Nanobody variants against a fungal DUF1687-domain-containing protein

The target is a DUF1687-domain-containing protein from fungi.

Target sequence: MFKRIFGEHGAKNVVTLFHKPSNEASTRVLTLLKQANAQSVAHATEDQASSHQAQNKAERTEFDLEVTEEPPTGDQLKSIMEYLGGSPSNVIQGASDESDALRRLKADANTFQRPLVVDWNQGKAVVGENESEILKLVRAIPKETGKA

Starting nanobody, numbered sequentially along the chain: QVQLQESGGGLVQAGGSLRLSCAASGRTFSSLLMGWYRQAPGKEREFVATIRMGGGTSYADSVKGRFTISRDNAKNTVYLQMNSLKPEDTAVYYCAASGNPARFSRSDPSTIDYWGQGTQVTVSS

Here is the predicted structure of the unmutated complex.
């Protein structure tokens, strides 16, 4: 039992949704991620089925979905900006560079753009509700890491 | 469940290079965020570099452009190539791994799940 941490459960990717429940686009992203995931999401309180794509029988990729309404930490923000590789303003409203983004986040967490999806294992992120980019991200997840 | 063993430390003159290796045992190496931290005498352990499972890298500002982290998933090994070494790079270097990248914080070593025993790097002026 104690020896099953990481080594026995395989290495499921952890995908975080930075969620804003008052944002309908964010709720659609949550629904999309639940449908893409083989496991139920623990926080399905605002489960609005926008899943007219539910009849697509694309094989699901298993991952651990974590949904948070909290802003990222400063270190998480650095990683997210690095994964995206573009302008920090895509993640933090009005930010001109990484240091400015960190400062703005500390001053006002509402500057953080949501929804935002991150696969911490791959080092990939998607800002906003672009369904095709989100599906591309989760479908790149290996079904299981090597069983060597 | 993961064991990490560093090698490649030693004494080097300023301007020189060293390559650290960290061999990992365990079936989950390809699923771990791997990294290097260092601790100079009298200072707290600090972030040096990480490499994600997908190969992307991150560096502390103090080492950007001089250090390169890489991984070889077939050999379960992570490397740190250290070039243009400075006396302030003198420290014990620790291999680190995280199996929970969502909770990983580069500025908080307590978010690391596994540590190596460390290898000394000494840069003489």
């Amino acid at each position: 039992m104690f020896k099953r941490i990481f080594g026995e459960h395989g290495a499921k990717n952890v995908v975080t949704l930075f969620h804003k429940p008052s944002n309908e686009a964010s709720t659609r992203v949550l629904t999309l991620l639940k449908q893409a995931n083989a496991q139920s999401v623990a926080h399905a309180t605002e489960d609005q089925a926008s899943s007219h794509q539910a009849q697509n029988k694309a094989e699901r990729t298993e991952f651990d979905l974590e949904v948070t309404e909290e802003p990222p930490t400063g270190d998480q923000l650095k990683s997210i900006m690095e994964y995206l590789g573009g302008s920090p303003s895509n993640v933090i409203q009005g930010a001109s560079d990484e240091s400015d983004a960190l400062r703005r986040l500390k001053a006002d967490a509402n500057t953080f753009q949501r929804p935002l999806v991150v696969d911490w294992n791959q080092g990939k992120a998607v800002v906003g509700e672009n369904e095709s980019e989100i599906l591309k991200l989760v479908r790149a997840i290996p079904k299981e890491t090597g069983k060597a | 469940q993961v064991q990490l063993q560093e090698s490649g430390g030693g004494l080097v003159q300023a301007g020189g290079s060293l390559r650290l290796s960290c061999a990992a045992s365990g079936r989950t190496f390809s699923s771990l965020l791997m990294g290097w931290y260092r601790q100079a005498p009298g200072k707290e352990r600090e972030f040096v570099a990480t490499i994600r499972m997908g190969g992307g890298t991150s560096y502390a500002d103090s080492v950007k452009g001089r250090f390169t982290i890489s991984r070889d998933n077939a050999k379960n090994t992570v490397y740190l190539q250290m070039n243009s070494l400075k006396p302030e790079d003198t420290a014990v270097y620790y291999c680190a791994a995280s199996g929970n990248p969502a909770r990983f914080s580069r500025s908080d070593p307590s978010t690391i799940d596994y540590w190596g025993q460390g290898t000394q790097v000494t840069v003489s002026s």

All structures and binding effects here are computed, and none has been measured in an experiment.

The first variant combines S31→R in CDR1 with R52→L in CDR2 and is predicted to bind better than the starting nanobody, which cannot be placed reliably on the target. Binder R31 lies against target A11 and K12, hydrogen-bonds to N13 and the A11 backbone, and forms a salt bridge with E144. Binder L52 offers a nonpolar surface to target Y83 and N121. Either substitution could account for the gain, and both carry forward as the reference, the design on which the next variant is built.

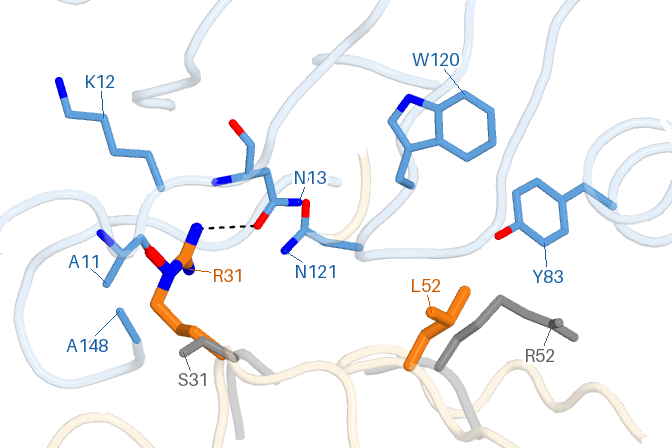
S31→R and R52→L are shown near target A11, K12, N13, Y83 and N121, with old side chains gray, new ones orange and target residues blue. Each close-up shows one of several predicted models, with close polar atoms joined by dashes; some don't hold up in repeat predictions, and the text doesn't count them.

With R103→Y and S107→E in CDR3, predicted binding is worse. In the reference, binder R103 forms a salt bridge with target E66, and binder S107 hydrogen-bonds to target D75 through both backbone and side chain. The variant has no dependable binding position. A glutamate beside the acidic D75 may be repelled, but that effect cannot be separated from the loss of the arginine.

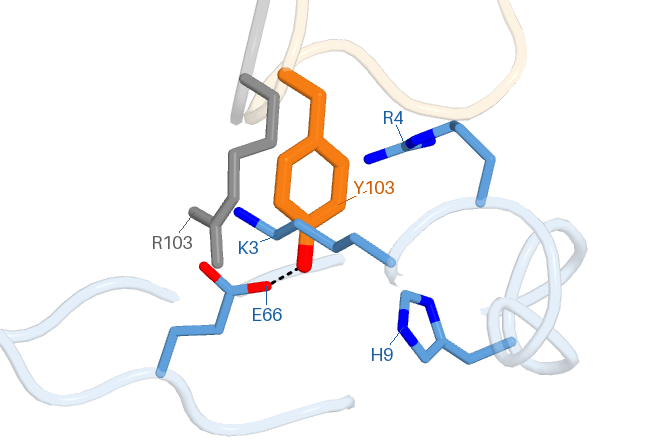
R103→Y is shown with target K3, R4, H9 and E66.

Pairing S30→D in CDR1 with A102→I in CDR3 gives a variant predicted to bind far worse. Binder S30 has no lasting contact, whereas A102 sits against target V14 and W120, its backbone hydrogen-bonded to Q76. The modelled complex again becomes uncertain. A branched isoleucine may be too bulky for the alanine's place, though the new aspartate could also contribute.

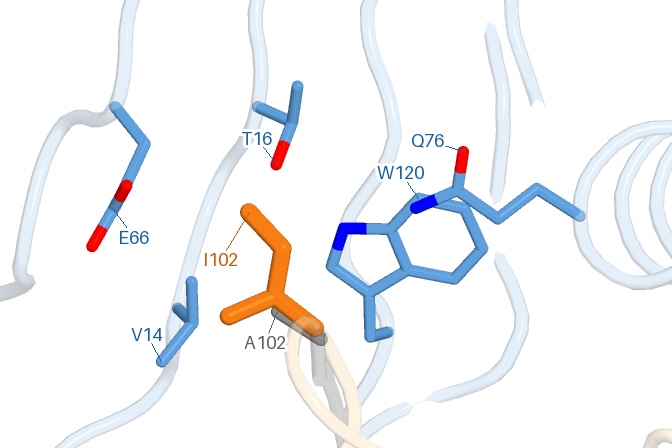
A102→I is shown among target V14, T16, E66, Q76 and W120.

On its own, P101→A in CDR3 is predicted to improve binding. Alanine rests on target W120 and N121 just as proline does. Elsewhere, binder R31 loses its hydrogen bond to target N13, and binder M53 loses touch with target P142, so the contacts do not explain the gain. A101 joins the reference.

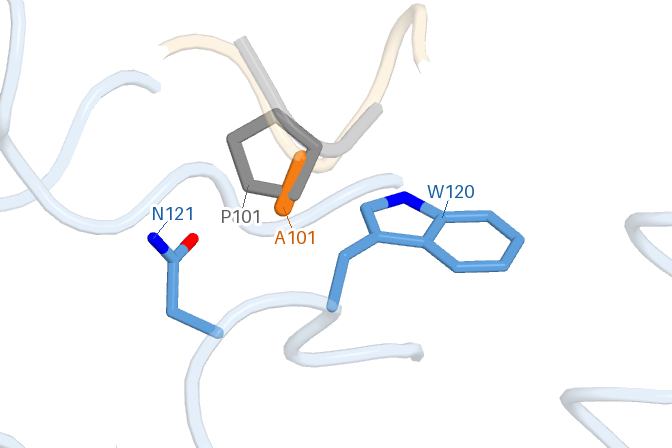
P101→A is shown beside target W120 and N121.

The next variant, L52→V with R103→Y, is predicted to bind better and becomes the reference. The shorter valine keeps target N121 but no longer reaches Y83, and the tyrosine gives up the E66 salt bridge without finding another partner. The nanobody shifts: its R31 regains target N13, its M53 regains P142, and its K64 pairs with E98, while its R106 loses a salt bridge to D75. The benefit may come from this repositioning, since neither new side chain adds a contact.

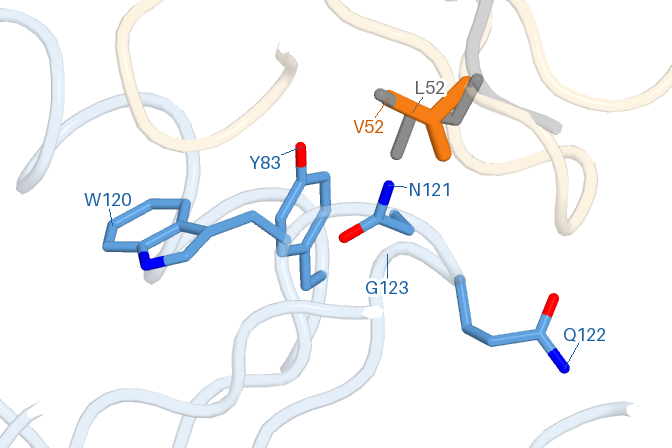
L52→V is shown with target Y83, W120, N121, Q122 and G123.

Two reversions, A101→P and Y103→R, together give better predicted binding, and both are kept. Proline meets the same target W120 and N121, while arginine restores the salt bridge to target E66. That charge pair plausibly outweighs a lost backbone hydrogen bond between binder G54 and target N121. The new reference differs from the first variant only at binder position 52, so the predictions favor valine over leucine there.

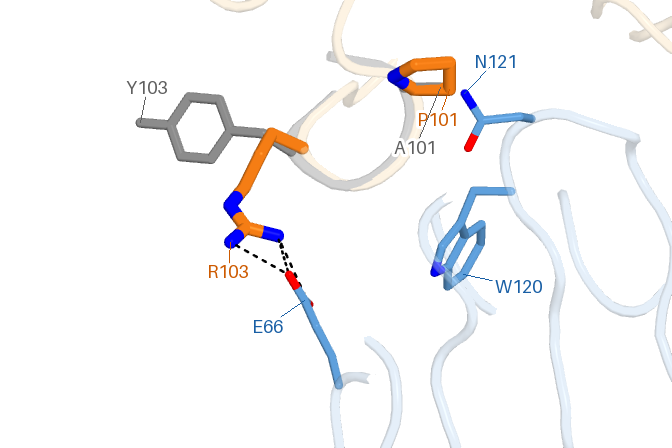
A101→P and Y103→R are shown with target E66, W120 and N121.

S58→R in CDR2 with D113→N in CDR3 is predicted to bind far worse. Binder position 58 trades a hydrogen bond to target E82 for a salt bridge and packing, while position 113 has no consistent contact in either form. The nanobody moves, gaining contacts from its Q1 to target I5 and its R31 to E144. However, its G54 loses a backbone hydrogen bond to target Q122, and its R106 loses both a backbone bond to D75 and contact with K78. Making room for the long arginine may cost more than the salt bridge returns.

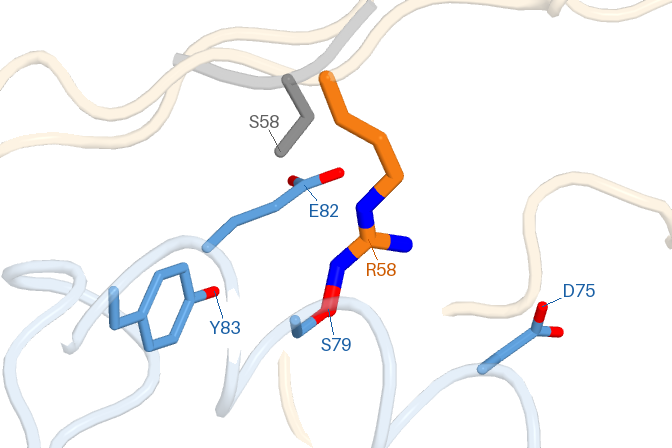
S58→R is shown near target D75, S79, E82 and Y83.

Predicted binding falls sharply with R106→H in CDR3. The arginine lies along target D75 and K78, hydrogen-bonds to S79 and forms a salt bridge with E82. Histidine retains only the backbone hydrogen bond to D75, probably because it is short and largely uncharged. As the nanobody shifts, its S58 and S107 also lose hydrogen bonds to target E82 and D75, respectively.

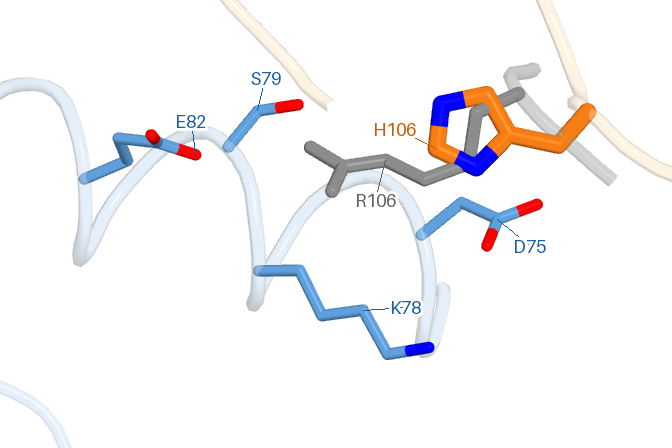
R106→H is shown with target D75, K78, S79 and E82.

A variant carrying F29→L in CDR1 and G54→Q in CDR2 is expected to bind far worse. Neither residue at binder position 29 engages the target steadily. Binder G54 hydrogen-bonds to target Q122 through its backbone, whereas glutamine merely leans on that residue. Glycine may allow a loop shape that glutamine disfavors, although F29→L could also disturb the nanobody's own packing.

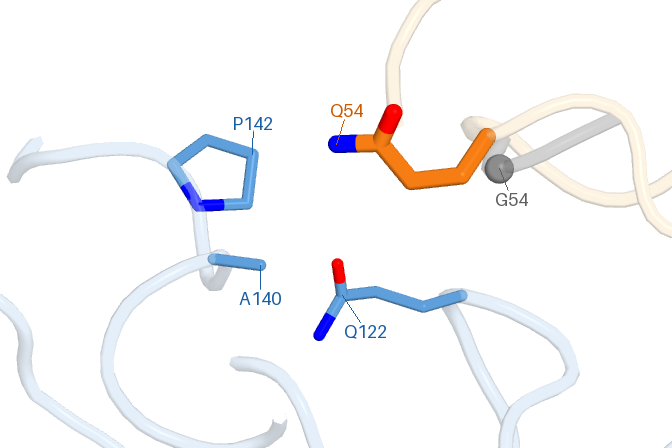
G54→Q is shown beside target Q122, A140 and P142.

Combining T28→N in CDR1 with G56→S in CDR2 makes predicted binding better. Binder T28 only grazes target A148, and asparagine has no regular partner. At binder position 56, where glycine makes no lasting contact, serine nestles against target Y83 and hydrogen-bonds to the G123 backbone. This small polar addition is the likelier source of the gain, though it is not tested alone. Both substitutions enter the reference.

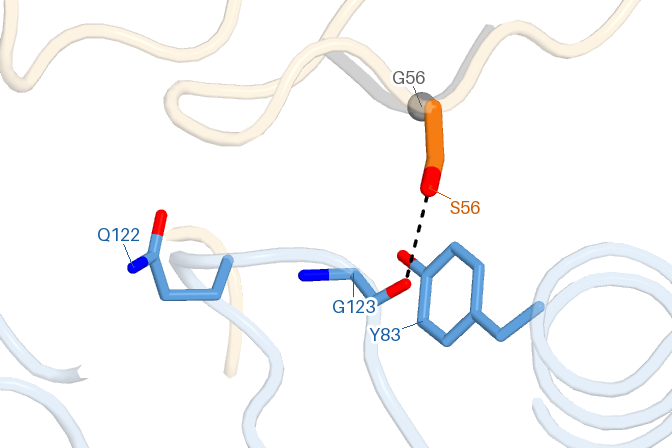
G56→S is shown with target Y83, Q122 and G123.

The R103→H variant is predicted to bind far worse. The salt bridge to target E66 disappears, and histidine only brushes D75 and S79. The nanobody is displaced, parting its G54 from target Q122 and its R106 from K78. Because tyrosine also lacks the salt bridge yet appears in an improved variant, the penalty probably reflects this wider disruption as well as the missing charge.

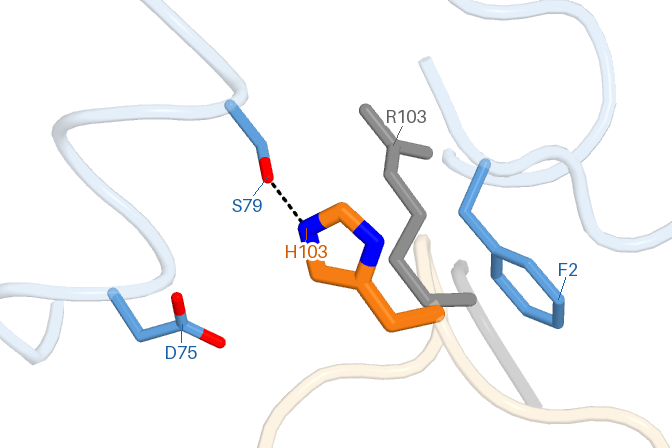
R103→H is shown near target F2, D75 and S79, with the old binder overlaid on the new binding position.

Placing methionine at two neighboring positions, P101→M and A102→M, worsens predicted binding. Binder M101 keeps target W120 and N121 and adds V14, while binder M102 keeps V14 but exchanges W120 for E66. The nanobody resettles without the salt bridge from its R103 to target E66 or the bond from its G54 to Q122. The extra nonpolar bulk seems to displace useful polar contacts.

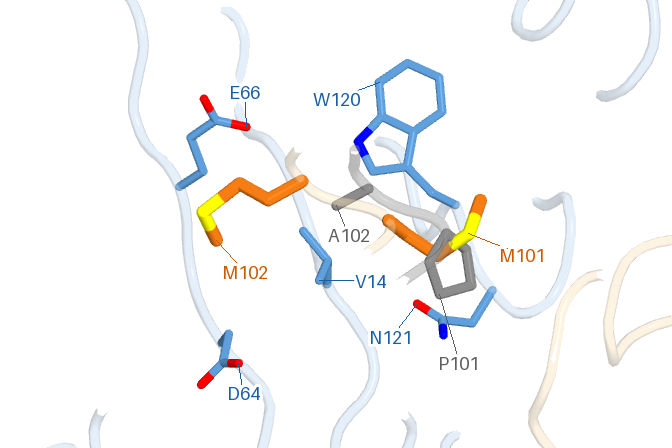
P101→M and A102→M are shown among target V14, D64, E66, W120 and N121.

With G55→Y in CDR2 and I112→W in CDR3, the nanobody is predicted to bind far worse. Neither original residue has a persistent target contact, and the variant cannot be positioned with confidence, so the contacts offer no explanation. One or both large rings might distort the binding loops.

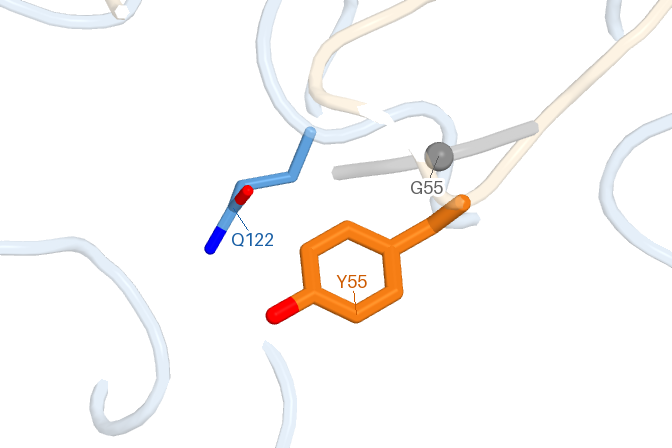
G55→Y is shown near target Q122, with the variant overlaid on the reference's binding position.

S56→Q leaves predicted binding about the same. Glutamine still touches target Y83, but hydrogen-bonds to the backbone of E82 instead of G123, and binder G54 loses its bond to target Q122. The position appears to accept either polar side chain, each finding a backbone partner within its reach. The reference keeps serine.

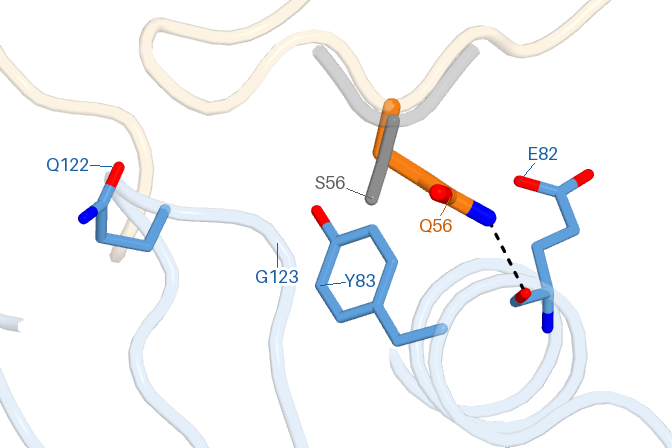
S56→Q is shown with target E82, Y83, Q122 and G123.

For S107→K, the prediction is far worse binding. Lysine might seem a natural partner for target D75, yet it loses both the backbone and side-chain hydrogen bonds of serine and finds no stable replacement. The nanobody shifts, and its R106 also loses the backbone bond to D75. New backbone bonds from binder R31 and A102 to target N121 and Q76 do not compensate. Close hydrogen-bond geometry apparently matters more here than opposite charge.

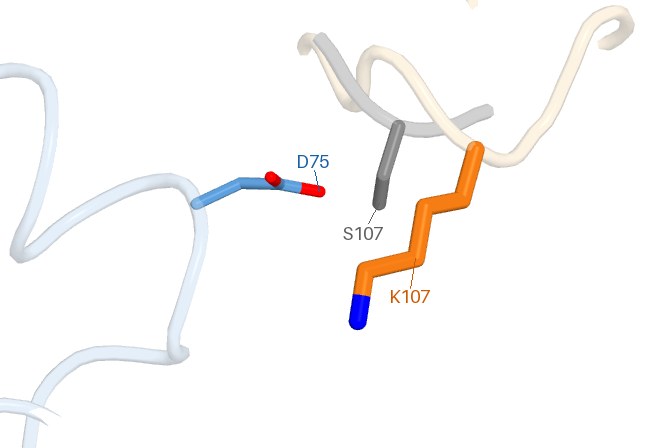
S107→K is shown beside target D75.

The R106→F variant is predicted to bind worse. Phenylalanine preserves the backbone bond to target D75 and the packing against D75 and K78, but cannot reproduce the hydrogen bond to S79 or the salt bridge with E82. Binder R31 picks up a contact with target G10. The penalty is smaller than with histidine, suggesting that both arginine's long stem and its charged tip contribute.

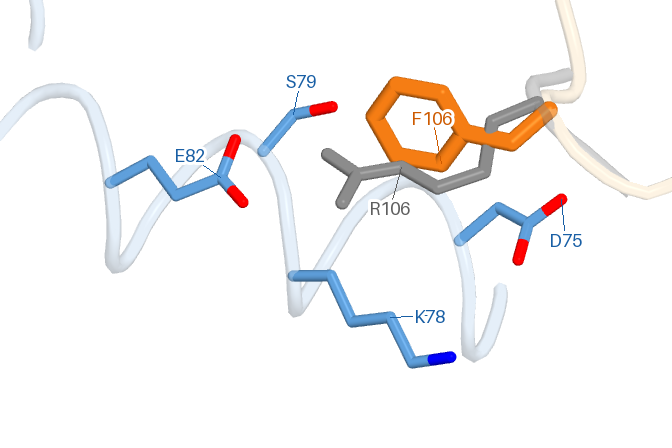
R106→F is shown with target D75, K78, S79 and E82.

The best design overall is the reference carrying T28→N, S31→R, R52→V and G56→S relative to the start. It is predicted to bind far better than the starting nanobody, with a confidently modelled interface.

Final sequence: QVQLQESGGGLVQAGGSLRLSCAASGRNFSRLLMGWYRQAPGKEREFVATIVMGGSTSYADSVKGRFTISRDNAKNTVYLQMNSLKPEDTAVYYCAASGNPARFSRSDPSTIDYWGQGTQVTVSS

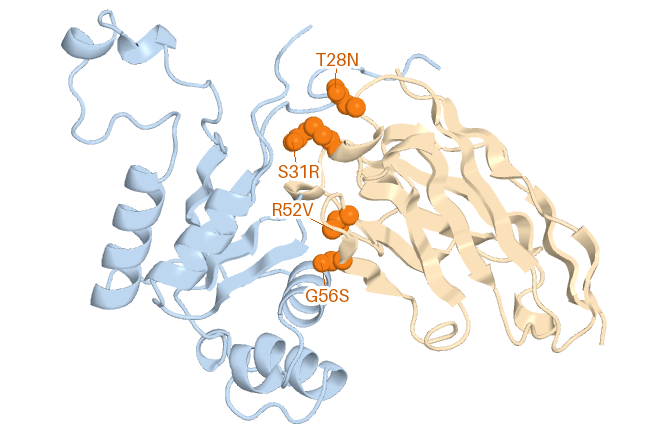
The whole final complex is shown with the target pale blue, the binder pale orange and side chains that differ from the start as orange spheres.

Against this target, the predictions favor a CDR3 that meets the acidic residues precisely. Binder position 106 does best with arginine, spanning target D75, K78, S79 and E82, flanked by serines at 105 and 107 that hydrogen-bond to D75. Binder R103 supplies the partner for target E66. Compact residues at binder positions 101 and 102 suit the surface formed by target V14, W120 and N121.

In the other loops, the favored arrangement has binder R31 along target A11, K12 and N13, and binder M53 and G54 against target N121 and Q122. Binder position 52 prefers valine to leucine, position 56 takes serine or glutamine beside target Y83, and S58 provides a short hydrogen-bonding partner for target E82. Binder D61 remains near the like-charged target E98, a possible repulsion that no substitution at that position tests.

The predictions argue against histidine at binder position 103, histidine or phenylalanine at 106, and lysine at 107. Paired substitutions also suggest, less firmly, avoiding glutamate at 107 and added bulk at 54, 55, 58 and 102. A larger or oppositely charged side chain is unlikely to help if it moves the nanobody off the hydrogen bonds it already makes.